Interviewer: The target is an endonuclease from Bacteroidota: MFTVYALYSKEFDKIYVGQTSDLAQRMHYHNELSEEGWTKKYRPWIVVYTENVESRSEALKREKQLKSYRGRVFVREKVAALKEAGWSPPIGG

The starting minibinder is: SRDPDDIAFAFLASLMNDMSEEQVDRAIEYVERNPDKMVKLLKAITNFSEEEVREAVKNMINDPRRLQMLRERARERERRRERREREREREQ

Designer: Every structure and binding effect here, however plausible, is computed rather than measured.

Interviewer: Binder I7 rests against target L23, and F11 against target V47. Is it true that I7L with F11A would leave binding unaffected?

Designer: No, predicted binding drops sharply. L7 keeps target L23 and adds T50, but A11 hardly reaches V47. Losing the ring probably leaves a hydrophobic gap, though the mutations aren't separated.

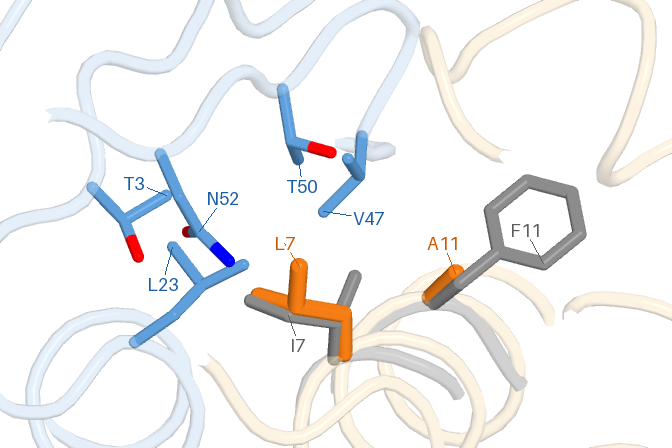
I7L and F11A near target L23, V47 and T50, with old side chains gray, new ones orange and target residues blue. Dashes in these pictures mark polar contacts in a single prediction; a bond that most other predictions lack is treated as absent in the text.

Interviewer: F11 covers target V47, N17 meets target N31 and P44, and R26 touches target I91 and hydrogen-bonds to G92's backbone. Following F11Y, N17D and R26M, how does binding compare?

Designer: It is predicted to be far worse. No reliable complex emerges, so contacts can't explain why.

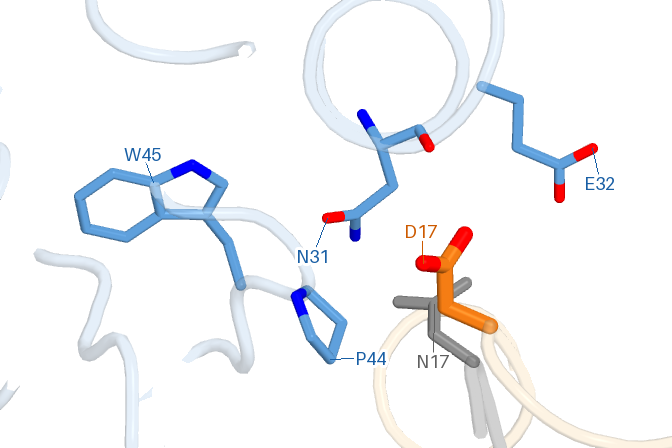
N17D with target N31, E32, P44 and W45.

Interviewer: L15 grazes target I46 and W87, A44's backbone bonds to target K78, and T46 brushes target T50. Are L15Y, A44S and T46S worth it?

Designer: Probably not; binding is predicted to fall. Y15 lies along target W87, S88 and P89, and the serines preserve the old contacts. However, binder A27 loses target P89, and binder K37 its bond to target A85. The bulky tyrosine may displace its neighbors.

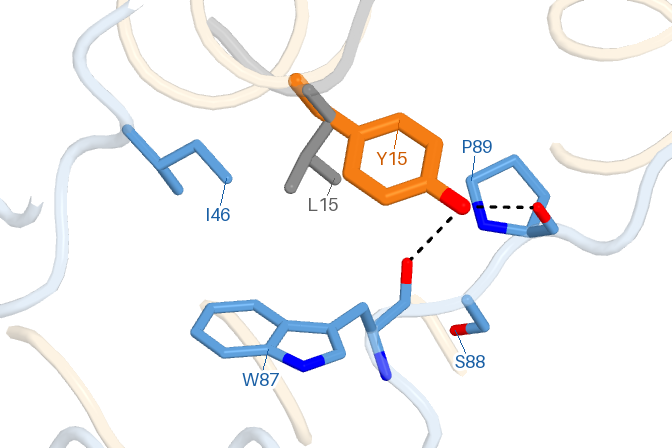
L15Y with target I46, W87, S88 and P89.

Interviewer: A10 sits against target L23 and A24, N47 against target E51, and R73 against target H28. Does combining A10G, N47H and R73L reduce binding?

Designer: Yes, greatly, in the prediction. H47 hydrogen-bonds to target Y49, but G10 and L73 make only glancing contacts. Glycine removes a close-fitting methyl group and tends to destabilize helices, which may contribute.

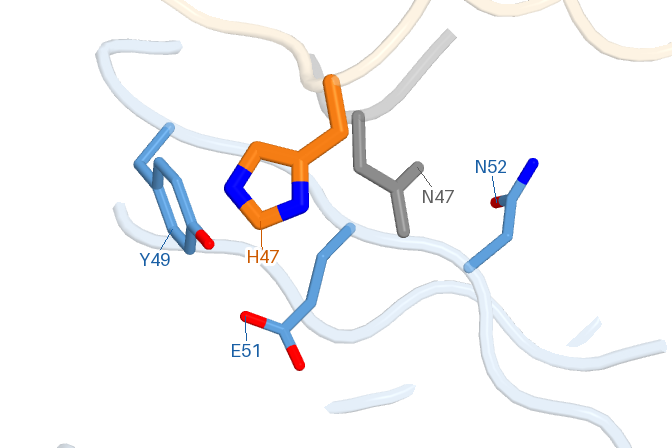
N47H with target Y49, E51 and N52.

Interviewer: F9 skims target A24, and R77 forms a salt bridge with target E32. Would F9Y and R77W leave binding unchanged?

Designer: No, it is expected to drop. Y9 settles against target A24, and W77 touches N31 and hydrogen-bonds to E32. Binder R73 takes over the salt bridge but leaves target H28, while binder A27 and Y30 lose target P89. Neutral tryptophan may be a poor substitute beside an acid.

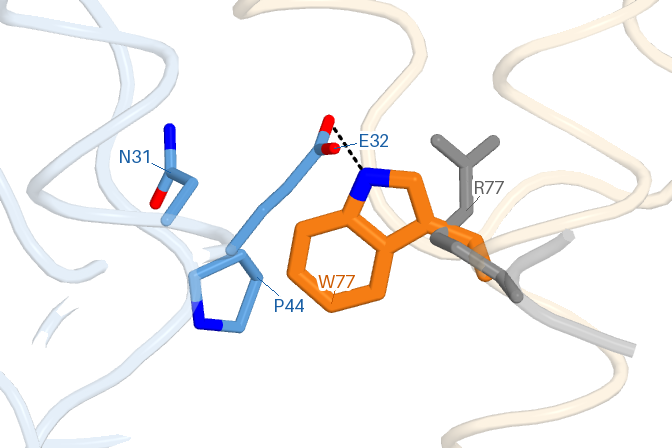
R77W with target N31, E32 and P44.

Interviewer: D6 lightly touches target A24, A27 lies against target P89, and R73 against target H28. How does the design compare after D6R, A27K and R73M?

Designer: Its modelled binding is worse. R6 and M73 find no lasting partner, K27 only grazes target P89, and binder M19 loses target I91. These long, flexible replacements apparently give up contacts without supplying new ones.

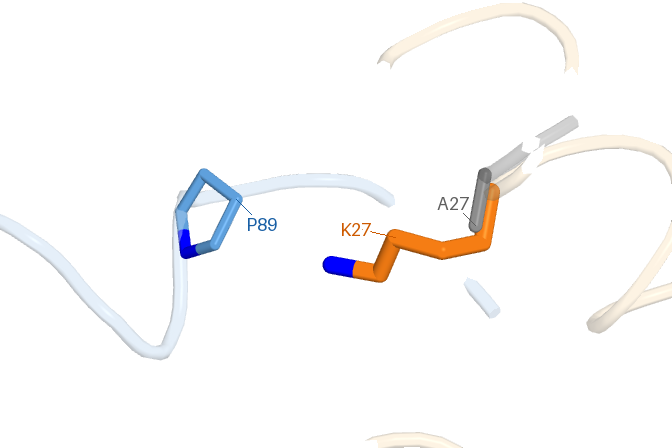
A27K with target P89.

Interviewer: A10 nestles by target L23 and A24, and N17 by target N31 and P44. Is it worth trying A10L with N17K?

Designer: Probably not; a large loss is predicted, with no trustworthy binding arrangement. Both side chains grow, so crowding is possible, but there are no contacts to confirm it.

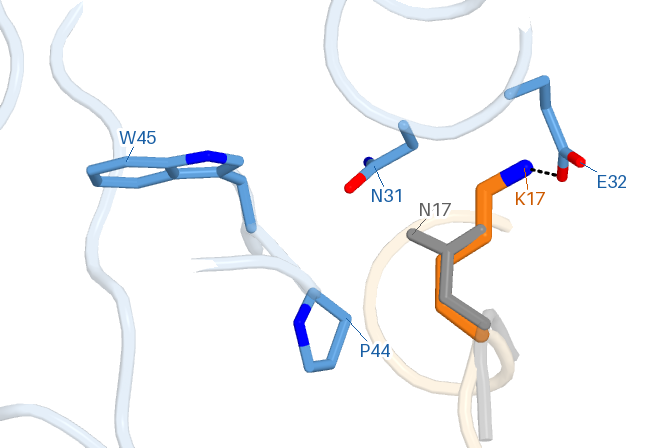
N17K with target N31, E32, P44 and W45.

Interviewer: A10 contacts target L23 and A24, Y30 covers target P89 and P90, and T46 brushes target T50. Do A10S, Y30A and T46V reduce binding?

Designer: Yes, the computed drop is large. S10 gains a hydrogen bond to target A24's backbone and V46 changes little, but A30 loses both prolines. Binder I7, Q23 and A27 also lose contacts. Aromatic rings stack well on proline, so removing the tyrosine is a plausible cause.

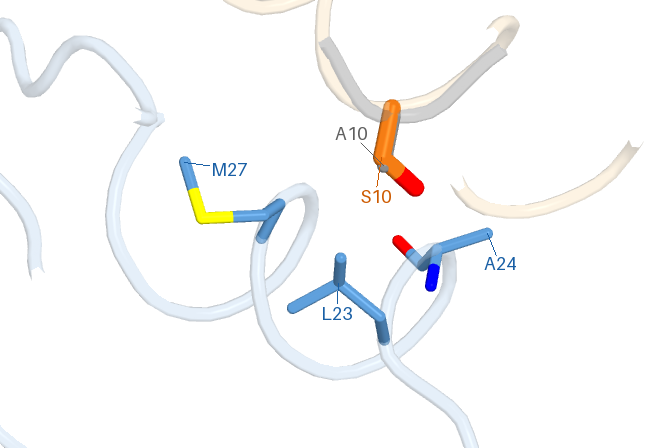
A10S with target L23, A24 and M27.

Interviewer: D6 has slight contact with target A24, and L41 leans on target L82 and W87. Is it true that D6N and L41K would make no difference?

Designer: No, predicted binding rises, and this design becomes the incumbent. N6 hydrogen-bonds to target D22 and the backbone of L23 and A24. K41 retains target L82 and bonds to G86's backbone. Asparagine can donate a hydrogen bond to D22 where aspartate would be repelled, a likely benefit, though either mutation could drive the gain.

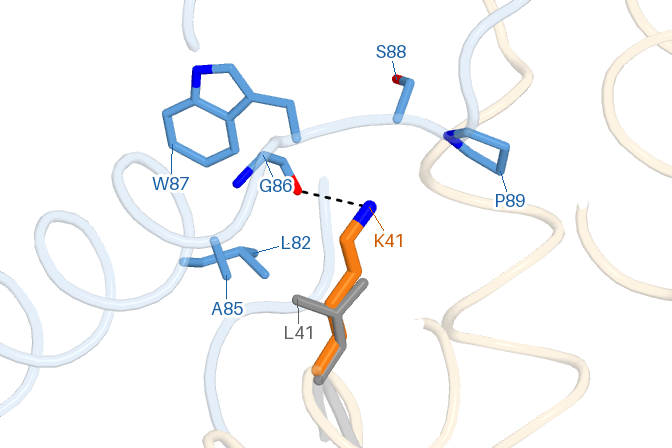
L41K with target L82, A85, G86 and W87.

Interviewer: R73 touches target H28, and R77 pairs with target E32. Following R73G and R77E, how does the design compare with the incumbent?

Designer: It is predicted to bind worse. G73 and E77 only skim target E32 and N31, respectively. The salt bridge from position 77 disappears, and placing an acid near E32 probably adds repulsion.

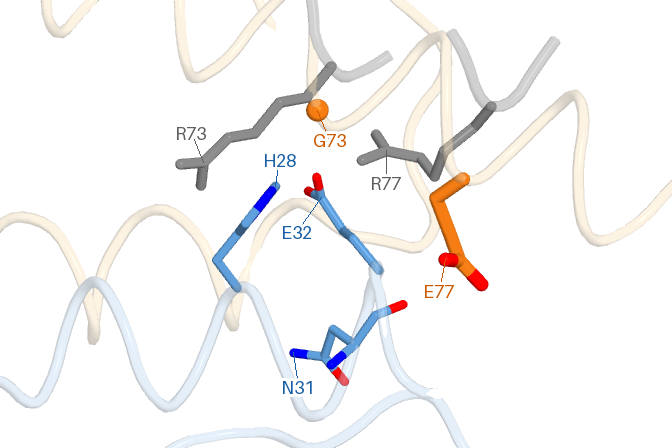
R73G and R77E with target H28, N31 and E32.

Interviewer: F9 grazes target A24. I45 contacts target V47 and V48 and bonds to T50, backbone to backbone. Are F9V and I45Q worthwhile?

Designer: Probably not; weaker binding is expected. V9 makes no stable contact. Q45 keeps target V48 and the T50 bond and adds a bond to K78's backbone, but loses V47. A polar amide may suit this hydrophobic patch poorly.

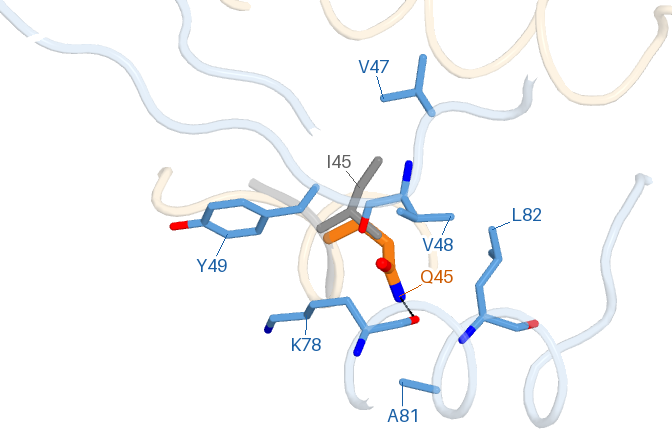
I45Q with target V47, V48, Y49 and K78.

Interviewer: N17 meets target N31 and P44, A44's backbone bonds to target K78, and I45 lies on target V47 and V48. Do N17A, A44V and I45V reduce binding?

Designer: No, they increase it in the prediction, giving a new incumbent that also carries D6N and L41K. A17 keeps target N31. V44 adds target A81 and L82, while V45 touches V48, Y49 and L82, and both retain their backbone bonds. Binder N47 now bonds to target Y49. The valines seem to fill the hydrophobic patch better, although no mutation is isolated.

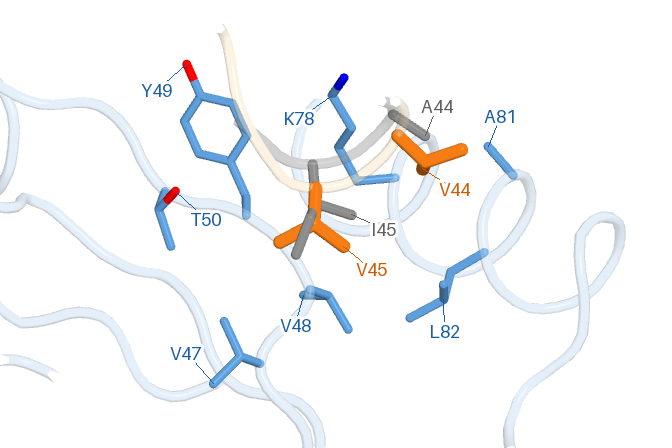
I45V and A44V with target V48, Y49, T50, K78, A81 and L82.

Interviewer: L15 now spans target W87, S88 and P89, and R26 brushes target I91. Would L15P with R26K leave binding unaffected?

Designer: No, predicted binding drops. K26 sits closer against target I91, but P15 holds only S88, and binder N47 loses its bond to target Y49. Proline covers less surface and may distort the first helix.

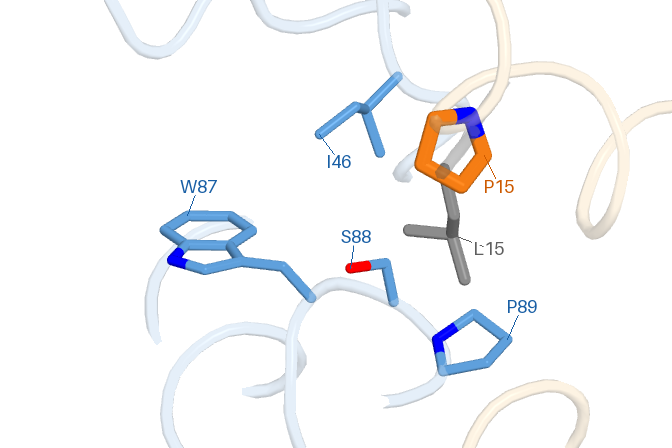
L15P with target I46, W87, S88 and P89.

Interviewer: F48 only skims target N52, while R77 bridges to target E32. After F48D and R77G, how does binding compare with the incumbent's?

Designer: It is computed to be worse. D48 stays marginal, G77 cannot form the salt bridge, and binder Y30 and V31 lose target P89. The missing charge pair is a reasonable suspect.

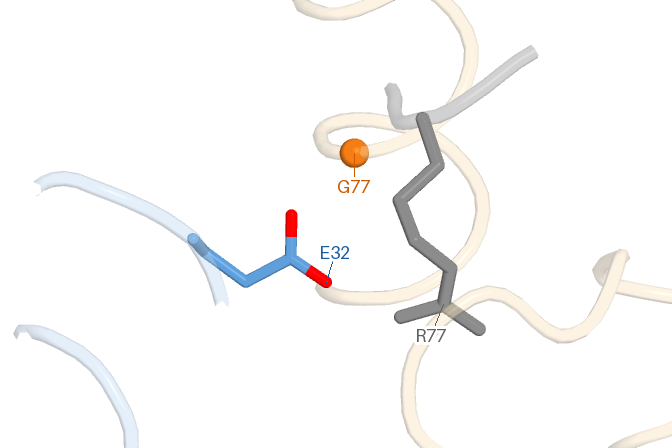
R77G with target E32.

Interviewer: L15 lies along target W87 through P89, and R77 pairs with target E32. What about L15N and R77N?

Designer: Binding is predicted to fall steeply. N15 keeps only target S88. N77 hydrogen-bonds to target E32, but the salt bridges from both position 77 and binder R80 are gone. Losing hydrophobic cover and charge pairing together probably explains the size of the drop.

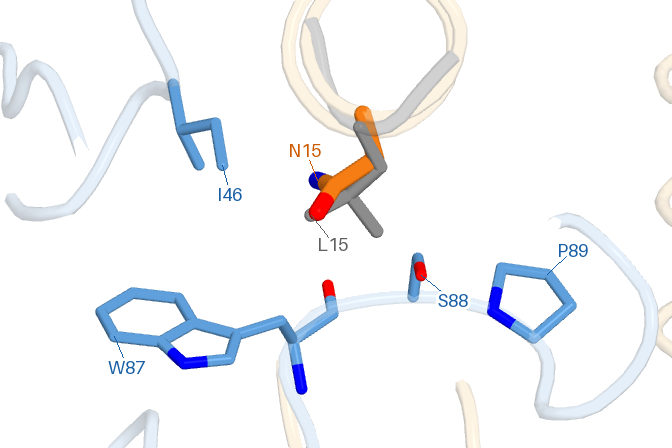
L15N with target I46, W87, S88 and P89.

Interviewer: S14 touches target I46 and bonds to V47's backbone, M19 meets target I91, and R73 meets target H28 and E32. Do S14E, M19Y and R73Q reduce binding?

Designer: Yes, heavily, according to the prediction, which gives no dependable placement. Glutamate may not fit where a small serine meets the target's strand, but that is conjecture.

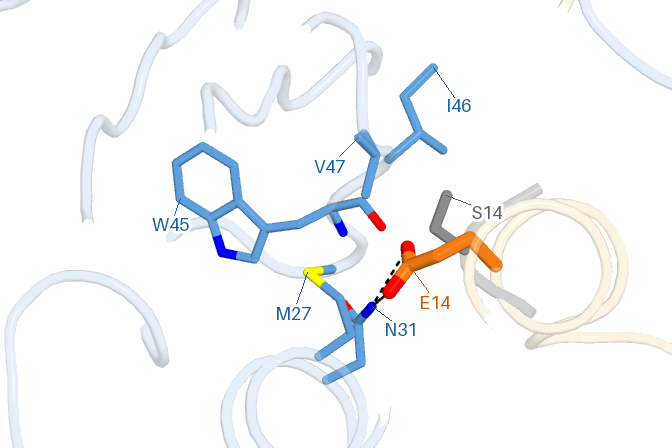
S14E with target M27, N31, W45, I46 and V47.

Interviewer: A10 sits by target L23 and A24, M38 grazes target P89, and R73 contacts target H28 and E32. Is it true that A10T, M38Q and R73S would change nothing?

Designer: No, binding is expected to weaken. T10 exchanges target A24 for M27, while Q38 and S73 hold no partner. Binder N6 loses its bonds to target D22, L23 and A24, perhaps because the branched threonine shifts their shared helix.

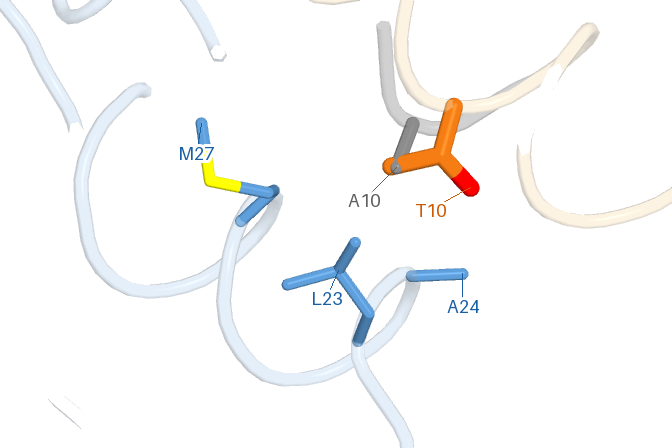
A10T with target L23, A24 and M27.

Interviewer: Y30 covers target P89 and P90, F48 brushes target N52, and R73 meets target H28 and E32. Following Y30R, F48Y and R73L, how does the design compare?

Designer: Its predicted binding is worse than the incumbent's. Y48 hydrogen-bonds to target N52, but L73 loses H28 and R30 abandons the prolines for I91. Binder A27 and V31 also lose target P89, again suggesting that the tyrosine ring anchors this loop.

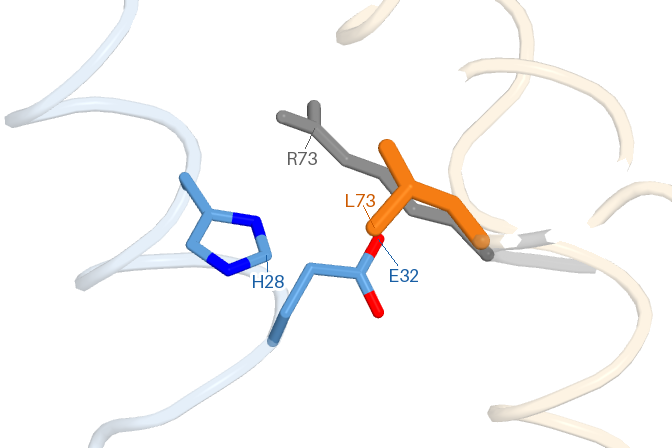
R73L with target H28 and E32.

Interviewer: Which design is best overall?

Designer: The one carrying D6N, N17A, L41K, A44V and I45V, predicted to bind far better than the start, with a confidently modelled interface: SRDPDNIAFAFLASLMADMSEEQVDRAIEYVERNPDKMVKKLKVVTNFSEEEVREAVKNMINDPRRLQMLRERARERERRRERREREREREQ

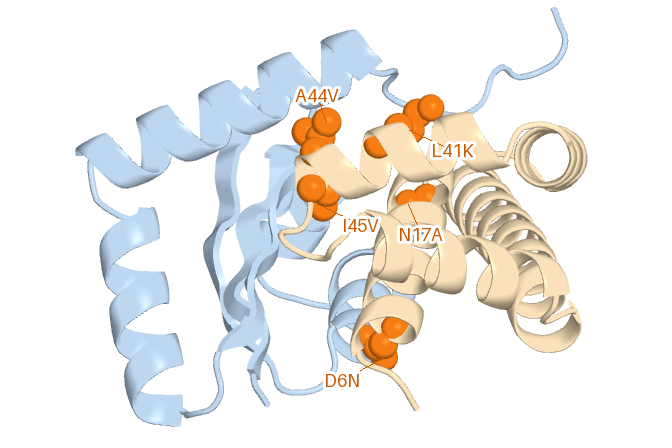
The final complex, with the target pale blue, the binder pale orange and side chains that differ from the start as orange spheres.

Interviewer: What does this target want from a binder?

Designer: Since the mutations come in groups, single-position preferences are inferences. Along the binder's first helix, the predictions favor asparagine at 6 to bond around target D22, alanine at 10 against target L23 and A24, phenylalanine at 11 over target V47, and serine at 14 for V47's backbone. They also favor alanine at 17 beside target N31.

The target's loop from W87 to I91 appears to want nonpolar cover from binder L15, M19, A27, Y30 and V31. The patch around target V48, Y49 and L82 suits valines at binder 44 and 45, with K41 alongside. Target H28 and E32 are best met by the binder's arginines at 73, 77 and 80.

The predictions discourage replacing A10 or L15, removing the rings at 11 or 30, putting charge at 14 or 17, and giving up the arginines facing target E32. An extra hydrogen bond seldom seems to repay lost packing or a lost salt bridge.